Target, a conserved domain protein from Turicibacter: MDDKIYYLIGLFDEVTNEQIQNIHRELSNHEVPSSSMCPHLTFGSWTNVDLNLLCHWLEEVCENQEEIQINFNHLGLFSLKVSFLAPYVSKQLIEFHDKIHERFEEYCGQMGYNYTAKSNNWVPHATLVLDEEEAVLRSLPVIAEAFVPFSGKITSLLLCEFGTFEEIKKFKLKQSMEV

Starting binder, a 68-residue minibinder with three helices: SESDAEKLLRIAEKAVEKAERGEASGEAVFFLMEEAALQIRFMGDDELFRQALRELREFKERYRNRKN

Predicted starting complex, target first:
């Protein structure tokens, strides 16, 4: 019997996506392979959790949650394994992540461990290059030249099943009211 | 018994098989393989990471060639 693995990812508005996709285009122009997925930021992963209970909880968390402002203001590395865009880690972002993880952390397992609040190890990021060391290394000057800090926002969360990548549920966040 | 890294790769390989039968989108499988590779690398299994990358690249080539 195979494990049921779920992922929760933050999705950006189109303007933010286009900014990130410009960097992927520059990588392509320099023949550096990069991620082919739409831009996202992962908030968590759970294994064999009661899906109805998780969805109900996430609905509650997102019900009155404003869109998350993101300031992509630096680049990061997980060694020479991953190069990524990194946001300023705002109080808003951390508090939202903490809320998400108030329940069901016992289901995060080893796969979800680094996304948990209790690990103190969550590094919010948008992956640019996940590849062999040489490709990640080659990406650095390209990314450094192409990147200018930009503001963006997370407008929704998407819960999906890992093995099928089927959309289970999308949680739209509340648009901010203008002053 | 099967390690967590081995489970991830097996799940991703099943998704590739479905995509090659036309039963899943290639784009969704690209995401799945990338995520599997990322987690395998974080688990420290460099051999399985390289295997996952090889399988992803081979699938992308087969996918591109079918459109030709």
């Amino acid at each position: 019997m195979d494990d049921k693995i779920y992922y929760l990812i933050g999705l950006f508005d189109e303007v933010t996506n286009e900014q990130i996709q410009n960097i992927h285009r520059e990588l392509s122009n320099h023949e550096v392979p990069s991620s082919s997925m739409c831009p996202h930021l992962t908030f968590g992963s759970w294994t064999n959790v009661d899906l109805n209970l998780l969805c109900h909880w996430l609905e509650e968390v997102c019900e009155n949650q404003e869109e998350i402002q993101i300031n992509f203001n630096h680049l990061g590395l997980f060694s020479l394994k991953v190069s990524f865009l990194a946001p300023y880690v705002s109080k808003q972002l951390i508090e939202f992540h903490d809320k998400i993880h108030e329940r069901f952390e016992e289901y995060c397992g080893q796969m979800g461990y680094n996304y948990t609040a209790k690990s103190n190890n969550w590094v919010p990021h948008a992956t640019l290059v996940l590849d062999e060391e040489e490709a990640v290394l080659r990406s650095l000057p390209v990314i450094a030249e192409a990147f200018v800090p930009f503001s963006g926002k997370i407008t929704s969360l998407l819960l999906c099943e890992f093995g099928t990548f089927e959309e289970i549920k999308k949680f739209k966040l509340k648009q901010s009211m203008e002053v | 018994s099967e390690s967590d890294a081995e489970k991830l790769l097996r799940i991703a390989e099943k998704a590739v098989e479905k995509a090659e039968r036309g039963e899943a989108s290639g784009e969704a499988v690209f995401f799945l393989m990338e995520e599997a590779a990322l987690q395998i690398r974080f688990m420290g299994d460099d051999e399985l990471f390289r295997q996952a990358l090889r399988e992803l690249r081979e699938f992308k080539e087969r996918y591109r060639n079918r459109k030709n």

All structures and changes in binding here are computed, not measured. The binder's second helix lies across a largely hydrophobic target surface that includes Tyr7, Met37, Phe78, Met111, Leu130, Phe162 and Phe165, with Lys81 alongside. Basic residues on the first helix pair with target Asp2 and Asp3, and the third helix meets target Asp131 and Glu132. Mutations always refer to the binder, and each variant is compared with the parent sequence, the best design up to that point.

Problem. Estimate whether K7E with E27V improves, impairs, or maintains binding.

Solution. Likely impairs it, and severely. Lys7, on helix 1, forms a salt bridge with target Asp3, which a glutamate could repel. Glu27, on helix 2, has no consistent contact. The variant has no reliable docked structure, and the blame cannot be assigned to either mutation. The parent stays.

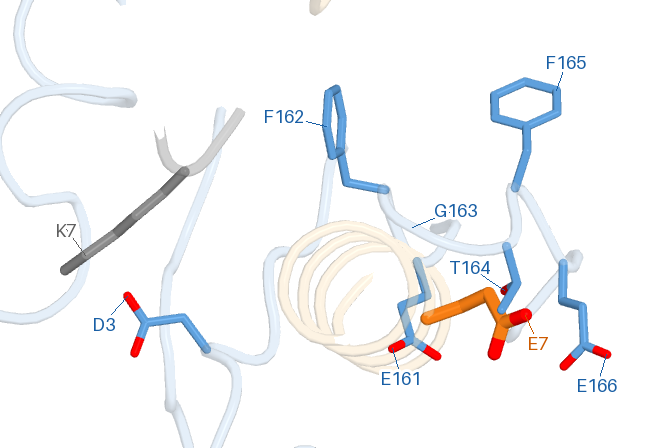
K7E near target Asp3, overlaid on the parent's pose, with the old side chain gray, the new one orange and target residues blue. Only one of the repeated predictions is pictured each time, with dashes for its possible hydrogen bonds; only those that persist from model to model count as bonds in the text.

Problem. Tighter or looser predicted binding after A28Q and E35N?

Solution. Neither, really. On helix 2, Gln28 reaches farther than alanine, hydrogen bonding to the backbone of target Thr164 and touching Phe165. The shorter Asn35 keeps glutamate's contact with target Phe162 but loses Tyr7. Gain and loss may cancel, and neither mutation is kept.

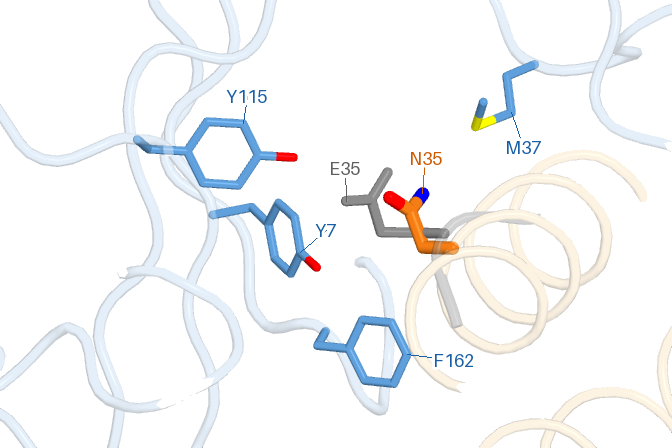
E35N with target Tyr7, Met37, Tyr115 and Phe162.

Problem. True or false: D4H would cost the binder some of its binding.

Solution. False; predicted binding is retained. Asp4, early in helix 1, only grazes target Gln110. The histidine ring rests against it more fully, but this peripheral contact seems to add little. The parent stays.

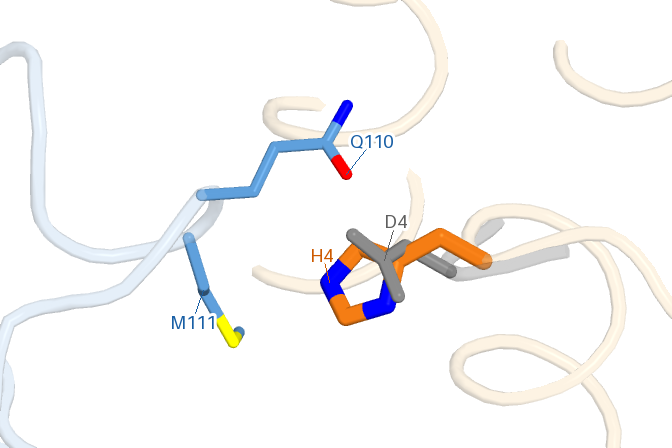
D4H with target Gln110 and Met111.

Problem. What are L32F and M43L likely to do to binding?

Solution. Likely nothing. On helix 2, Leu32 lies against target Phe162 and Gly163, and the larger phenylalanine adds Glu161 and Phe165. Position 43 trades target Met111 for Gln110. The wider contact brings no net benefit, so the pair is dropped.

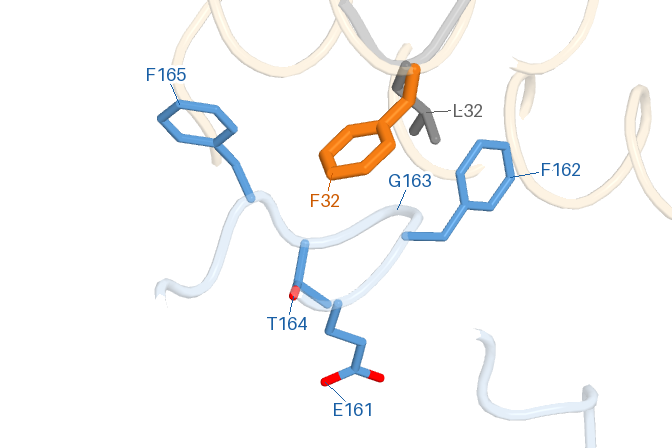
L32F beside the target loop from Glu161 to Phe165.

Problem. Suppose someone swaps in F31K and E35W. Would that be an upgrade for binding?

Solution. No, the prediction is more of a wash. Phe31, on helix 2, touches target Met37 and Phe165, while lysine keeps only Met37. One turn along, Trp35 adds target Met37 and Met111 to glutamate's contacts with Tyr7 and Phe162. The new ring may make up for the lost one. The parent stays.

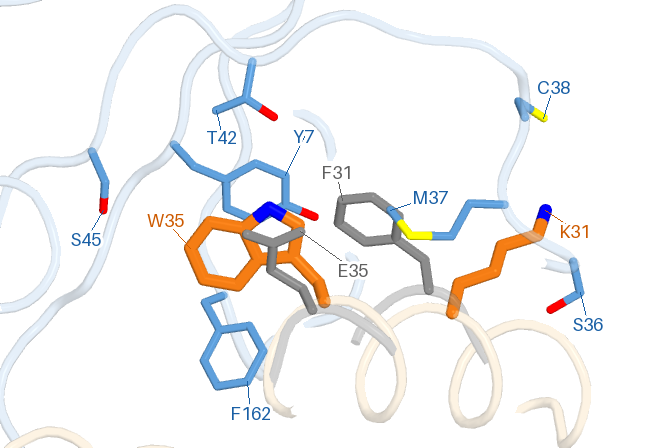
E35W and F31K with target Tyr7, Met37 and Phe162.

Problem. Estimate whether R41L improves, impairs, or maintains binding.

Solution. Likely improves it, by a wide margin. Arg41, late in helix 2, lies against target Lys81, bringing two positive side chains together. Leucine keeps the contact without the charge and suits the hydrocarbon stem of a lysine. Relief of repulsion is a plausible explanation, although binder Arg50 now sits near Lys81. R41L joins the parent sequence.

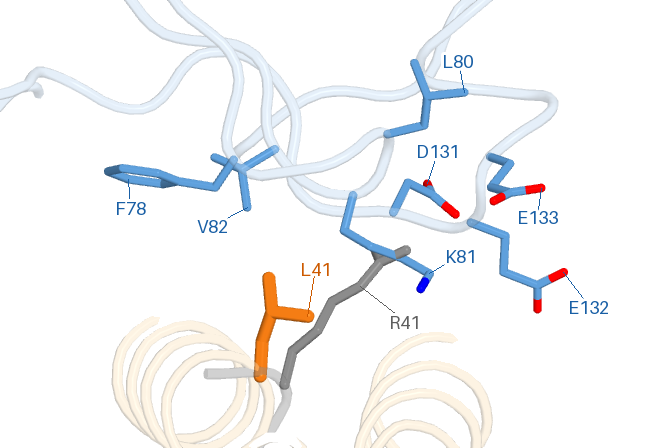
R41L with target Phe78, Lys81 and Val82.

Problem. Tighter or looser predicted binding after R10Y and L38V?

Solution. Looser. Tyrosine cannot replace the salt bridge from Arg10 to target Asp2, and it finds no other lasting partner. The neighboring bridges from binder Lys7 and Lys14 also disappear. Val38 still touches target Leu130, as leucine does. The loss of charge pairing along helix 1 is the likelier cause, though neither mutation is tested alone. Both are dropped.

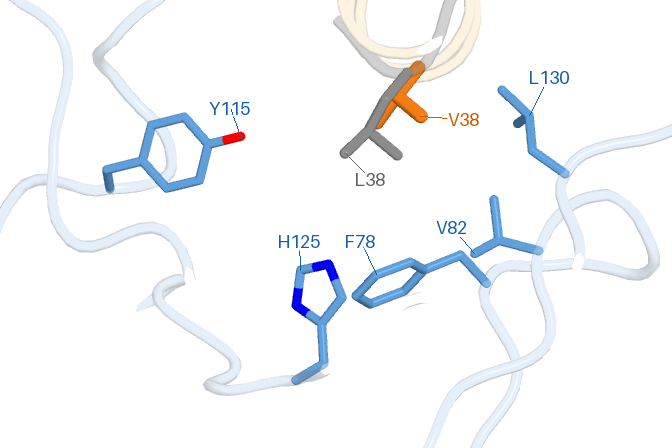
L38V with target Phe78, Val82 and Leu130.

Problem. True or false: F31I with E35M would cost the binder some of its binding.

Solution. True, much of the predicted binding is lost. In this parent, Phe31 nestles among target Ile9, Met37, His40 and Phe165, and Glu35 hydrogen bonds to His40. The variant has no trustworthy pose. Removing the ring and the polar contact together may be too much, even though both replacements are hydrophobic. The parent stays.

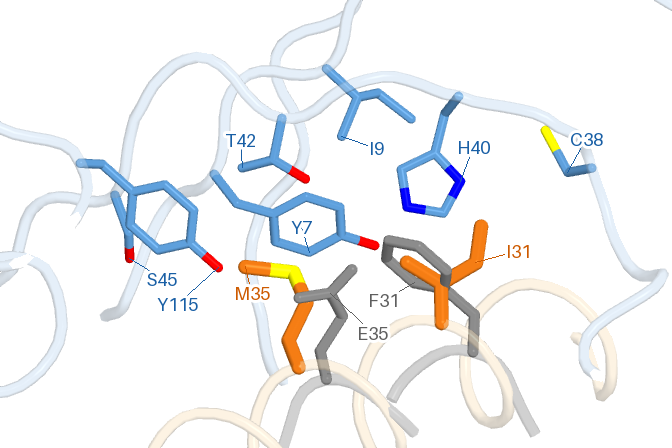
F31I and E35M with target Tyr7, Ile9 and His40.

Problem. What are D4E and L32V likely to do to binding?

Solution. Likely enhance it. Glu4 keeps the contact with target Gln110, though it approaches the like-charged Asp3. Val32 touches target Phe162 and Gly163, just as leucine does. Nearby, binder Phe31 exchanges target His40 for Tyr7 and Cys160, and binder Glu34 reaches Leu130. Helix 2 may be settling differently, but the mutated residues' own contacts do not explain the gain. Both mutations enter the parent sequence.

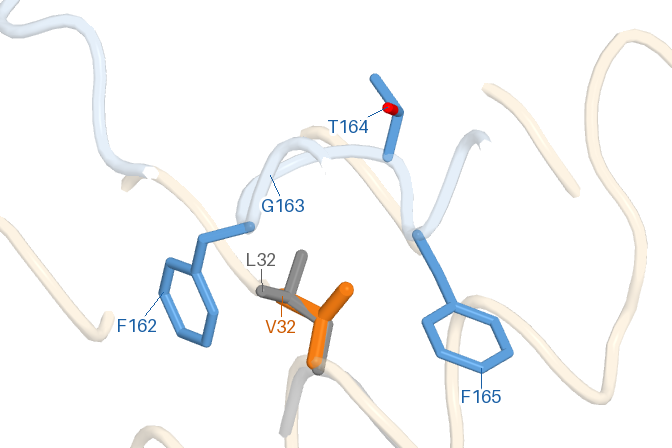
L32V with target Phe162, Gly163, Thr164 and Phe165.

Problem. Suppose someone swaps in E27L and A36Y. Would that be an upgrade for binding?

Solution. No, it is predicted to be a steep downgrade. On helix 2, Glu27 only brushes target Phe165, and leucine makes no consistent contact. Tyr36 reaches target Met111 and Phe162, where alanine barely meets Phe162, while binder Glu34 loses Leu130. Crowding by tyrosine or the loss of glutamate could be responsible. Neither mutation is kept.

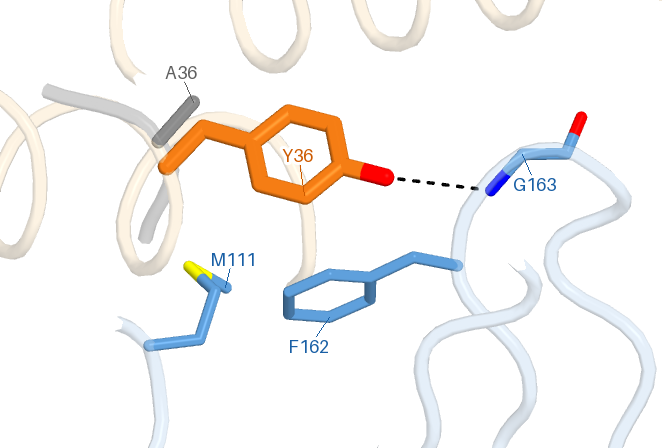
A36Y with target Met111, Phe162 and Gly163.

Problem. Estimate whether F49K improves, impairs, or maintains binding.

Solution. Likely impairs it, heavily. Phe49, on helix 3, covers target Lys81, Leu130 and Asp131. Lysine loses the latter two and puts a positive charge beside Lys81. New salt bridges from binder Asp46 and Arg50 evidently do not compensate. As at position 41, an uncharged hydrophobic group seems the better neighbor for Lys81. Phe49 stays.

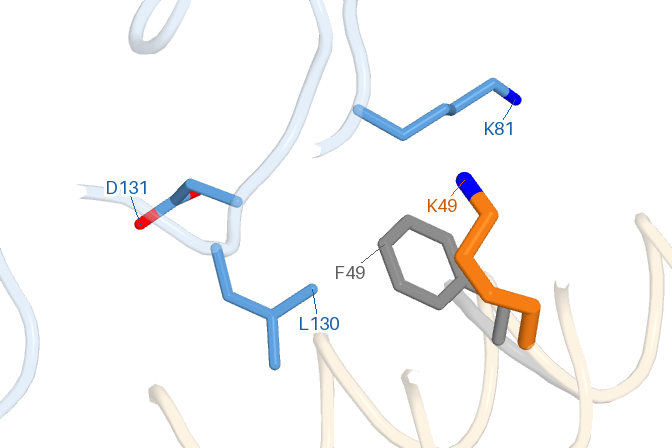
F49K with target Lys81, Leu130 and Asp131.

Problem. Tighter or looser predicted binding after R50K?

Solution. Neither, really. Arg50, on helix 3, rests against target Glu132, whereas lysine keeps the charge but has no stable contact. That contact appears dispensable. The parent stays.

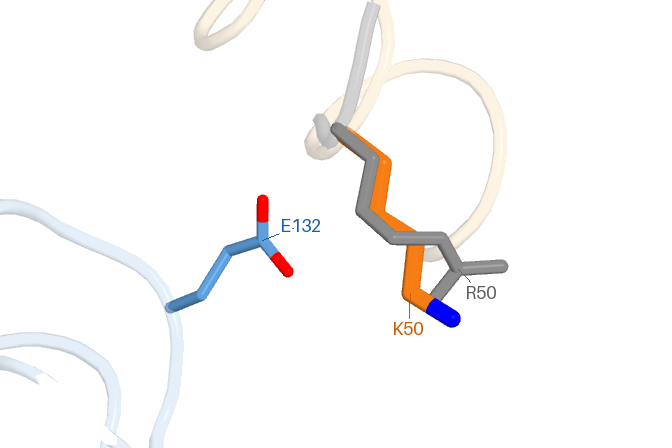
R50K with target Glu132.

Problem. True or false: E27V alone would cost the binder some of its binding.

Solution. True, and the predicted loss is large, with no dependable pose remaining. Glu27 hardly touches target Phe165, so its contacts do not explain this. Glutamate may support the start of helix 2, where negative charge is generally favorable. This mutation could also account for the earlier losses that involve position 27. Glu27 stays.

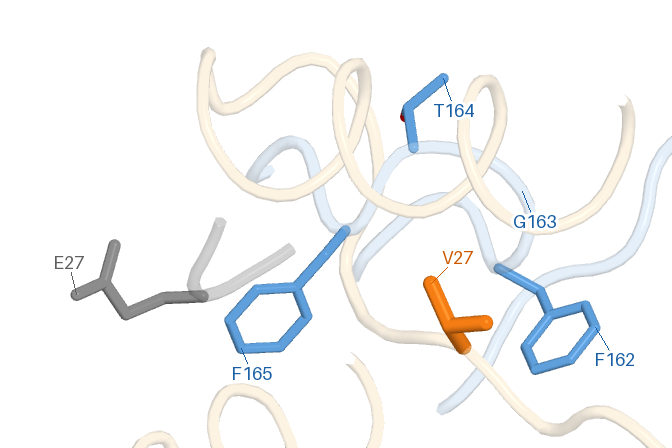
E27V overlaid on the parent's pose, near target Phe162 through Phe165.

Problem. What is F31R likely to do to binding?

Solution. Likely diminish it. Phe31 sits among target Tyr7, Met37, Cys160 and Phe165, and arginine retains only Met37. Hydrogen bonds from binder Glu35 to target Tyr7 and from binder Lys60 to target Ser36 also go. A charged chain seems a poor filler for this hydrophobic patch, which suggests that Trp35 compensates in the earlier F31K variant. The parent stays.

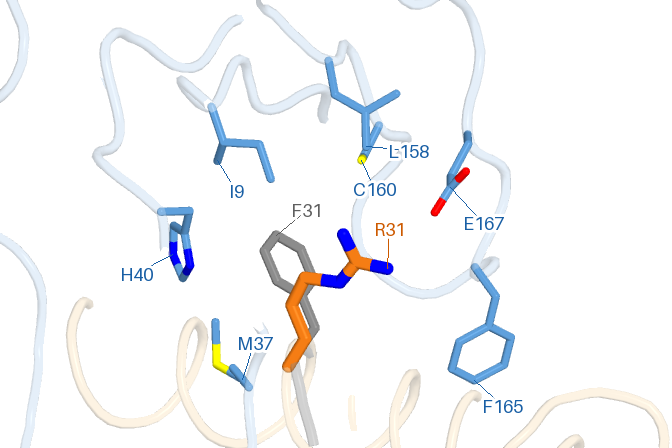
F31R with target Met37, Cys160 and Phe165.

Problem. Suppose someone swaps in E4Y. Would that be an upgrade for binding?

Solution. No, it is expected to be about even. Tyrosine removes the like charge near target Asp3, keeps Gln110 and adds Met111. These apparent advantages make little difference, again suggesting a tolerant edge position. Glu4 stays.

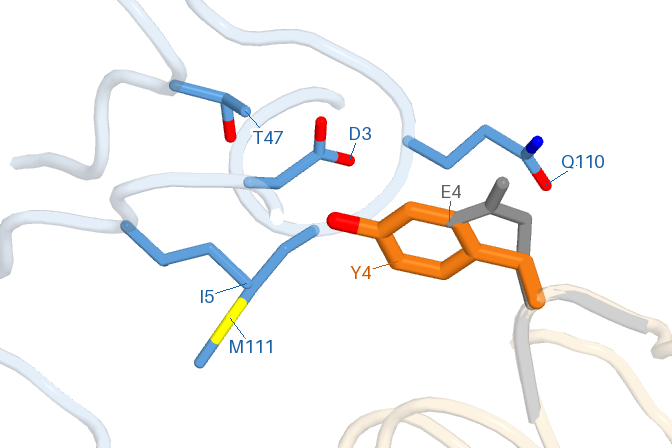
E4Y with target Asp3, Gln110 and Met111.

Problem. Estimate whether E35P with K60E improves, impairs, or maintains binding.

Solution. Likely impairs it, drastically. Glu35 hydrogen bonds to target Tyr7 and lies against Phe162. Lys60, on helix 3, hydrogen bonds to target Ser36 and the backbone of Ser34. Proline may distort helix 2, and glutamate cannot donate lysine's hydrogen bonds. No convincing complex emerges to distinguish these explanations, and both mutations are dropped.

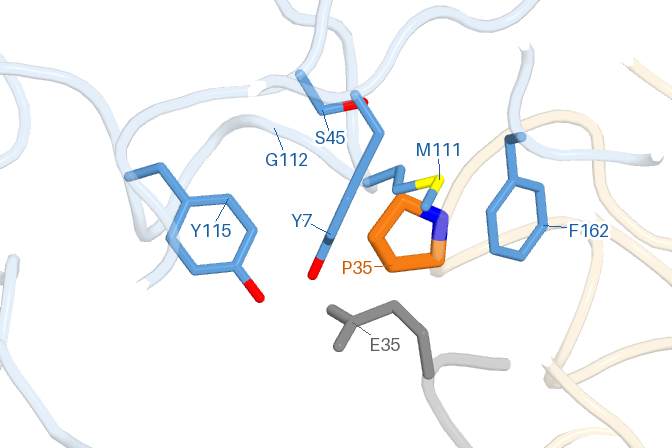
E35P overlaid on the parent's pose, with target Tyr7, Tyr115 and Phe162.

Problem. Tighter or looser predicted binding after E27R and E35D?

Solution. Much looser. Arg27 reverses the charge and loses even the faint contact with target Phe165. The shorter Asp35 keeps target Phe162 but loses Tyr7, and binder Phe31 and Glu34 also shed contacts. Since the similarly short Asn35 is tolerated in an earlier pair, suspicion leans toward position 27. The parent stays.

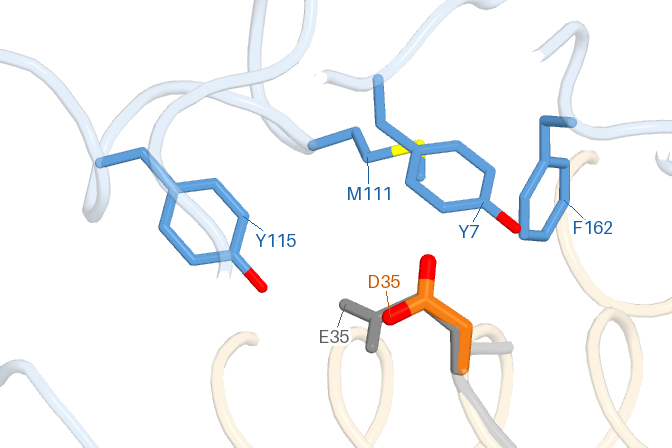
E35D with target Tyr7 and Phe162.

Problem. True or false: A28K with L38P would cost the binder some of its binding.

Solution. False; binding holds in the prediction. Where alanine only skims the target loop, Lys28 lies against Phe165 and forms a salt bridge with Glu166. Pro38 keeps leucine's contact with target Leu130, while the contacts of binder Phe31 shift. The new bridge may offset the usual cost of a proline within a helix. Neither mutation is kept.

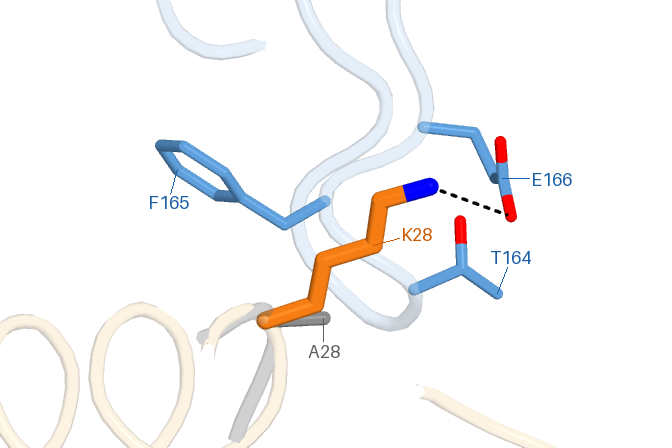
A28K with target Thr164, Phe165 and Glu166.

The best design carries D4E, L32V and R41L, and is predicted to bind far better than the start, with a confidently modelled interface: SESEAEKLLRIAEKAVEKAERGEASGEAVFFVMEEAALQILFMGDDELFRQALRELREFKERYRNRKN

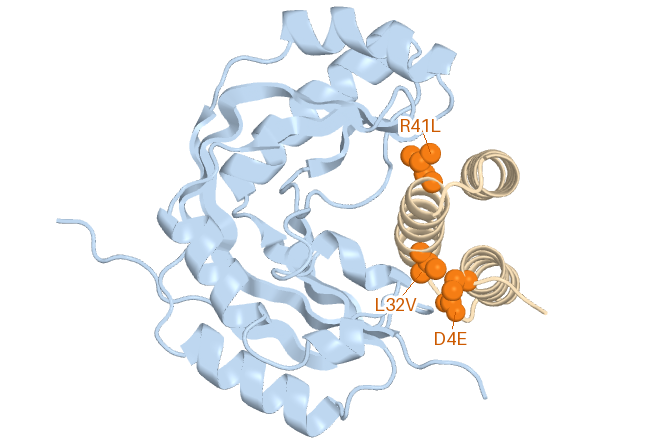
The final complex, with the target pale blue, the binder pale orange and the side chains that differ from the start as orange spheres.

Against this target, the predictions favor hydrophobic side chains beside Lys81, with leucine at binder position 41 and phenylalanine at 49. They also favor phenylalanine at 31, among target Tyr7, Met37, Cys160 and Phe165. Binder Val32, Leu38 and Phe42 complete this surface against target Phe162, Leu130 and Phe78, although valine's benefit is seen only together with Glu4.

Around that core, the best model keeps basic residues at 7, 10 and 14 for target Asp2 and Asp3, and Arg57 for target Asp131 and Glu132. Binder Glu34, Glu35, Gln39 and Lys60 supply hydrogen bonds. Positions 4, 28 and 50 appear more forgiving. The predictions argue against positive charge at 41 or 49, against a charged residue at 31 without compensation, and against replacing Glu27, since every variant that lacks it fares far worse despite its minimal contact with the target.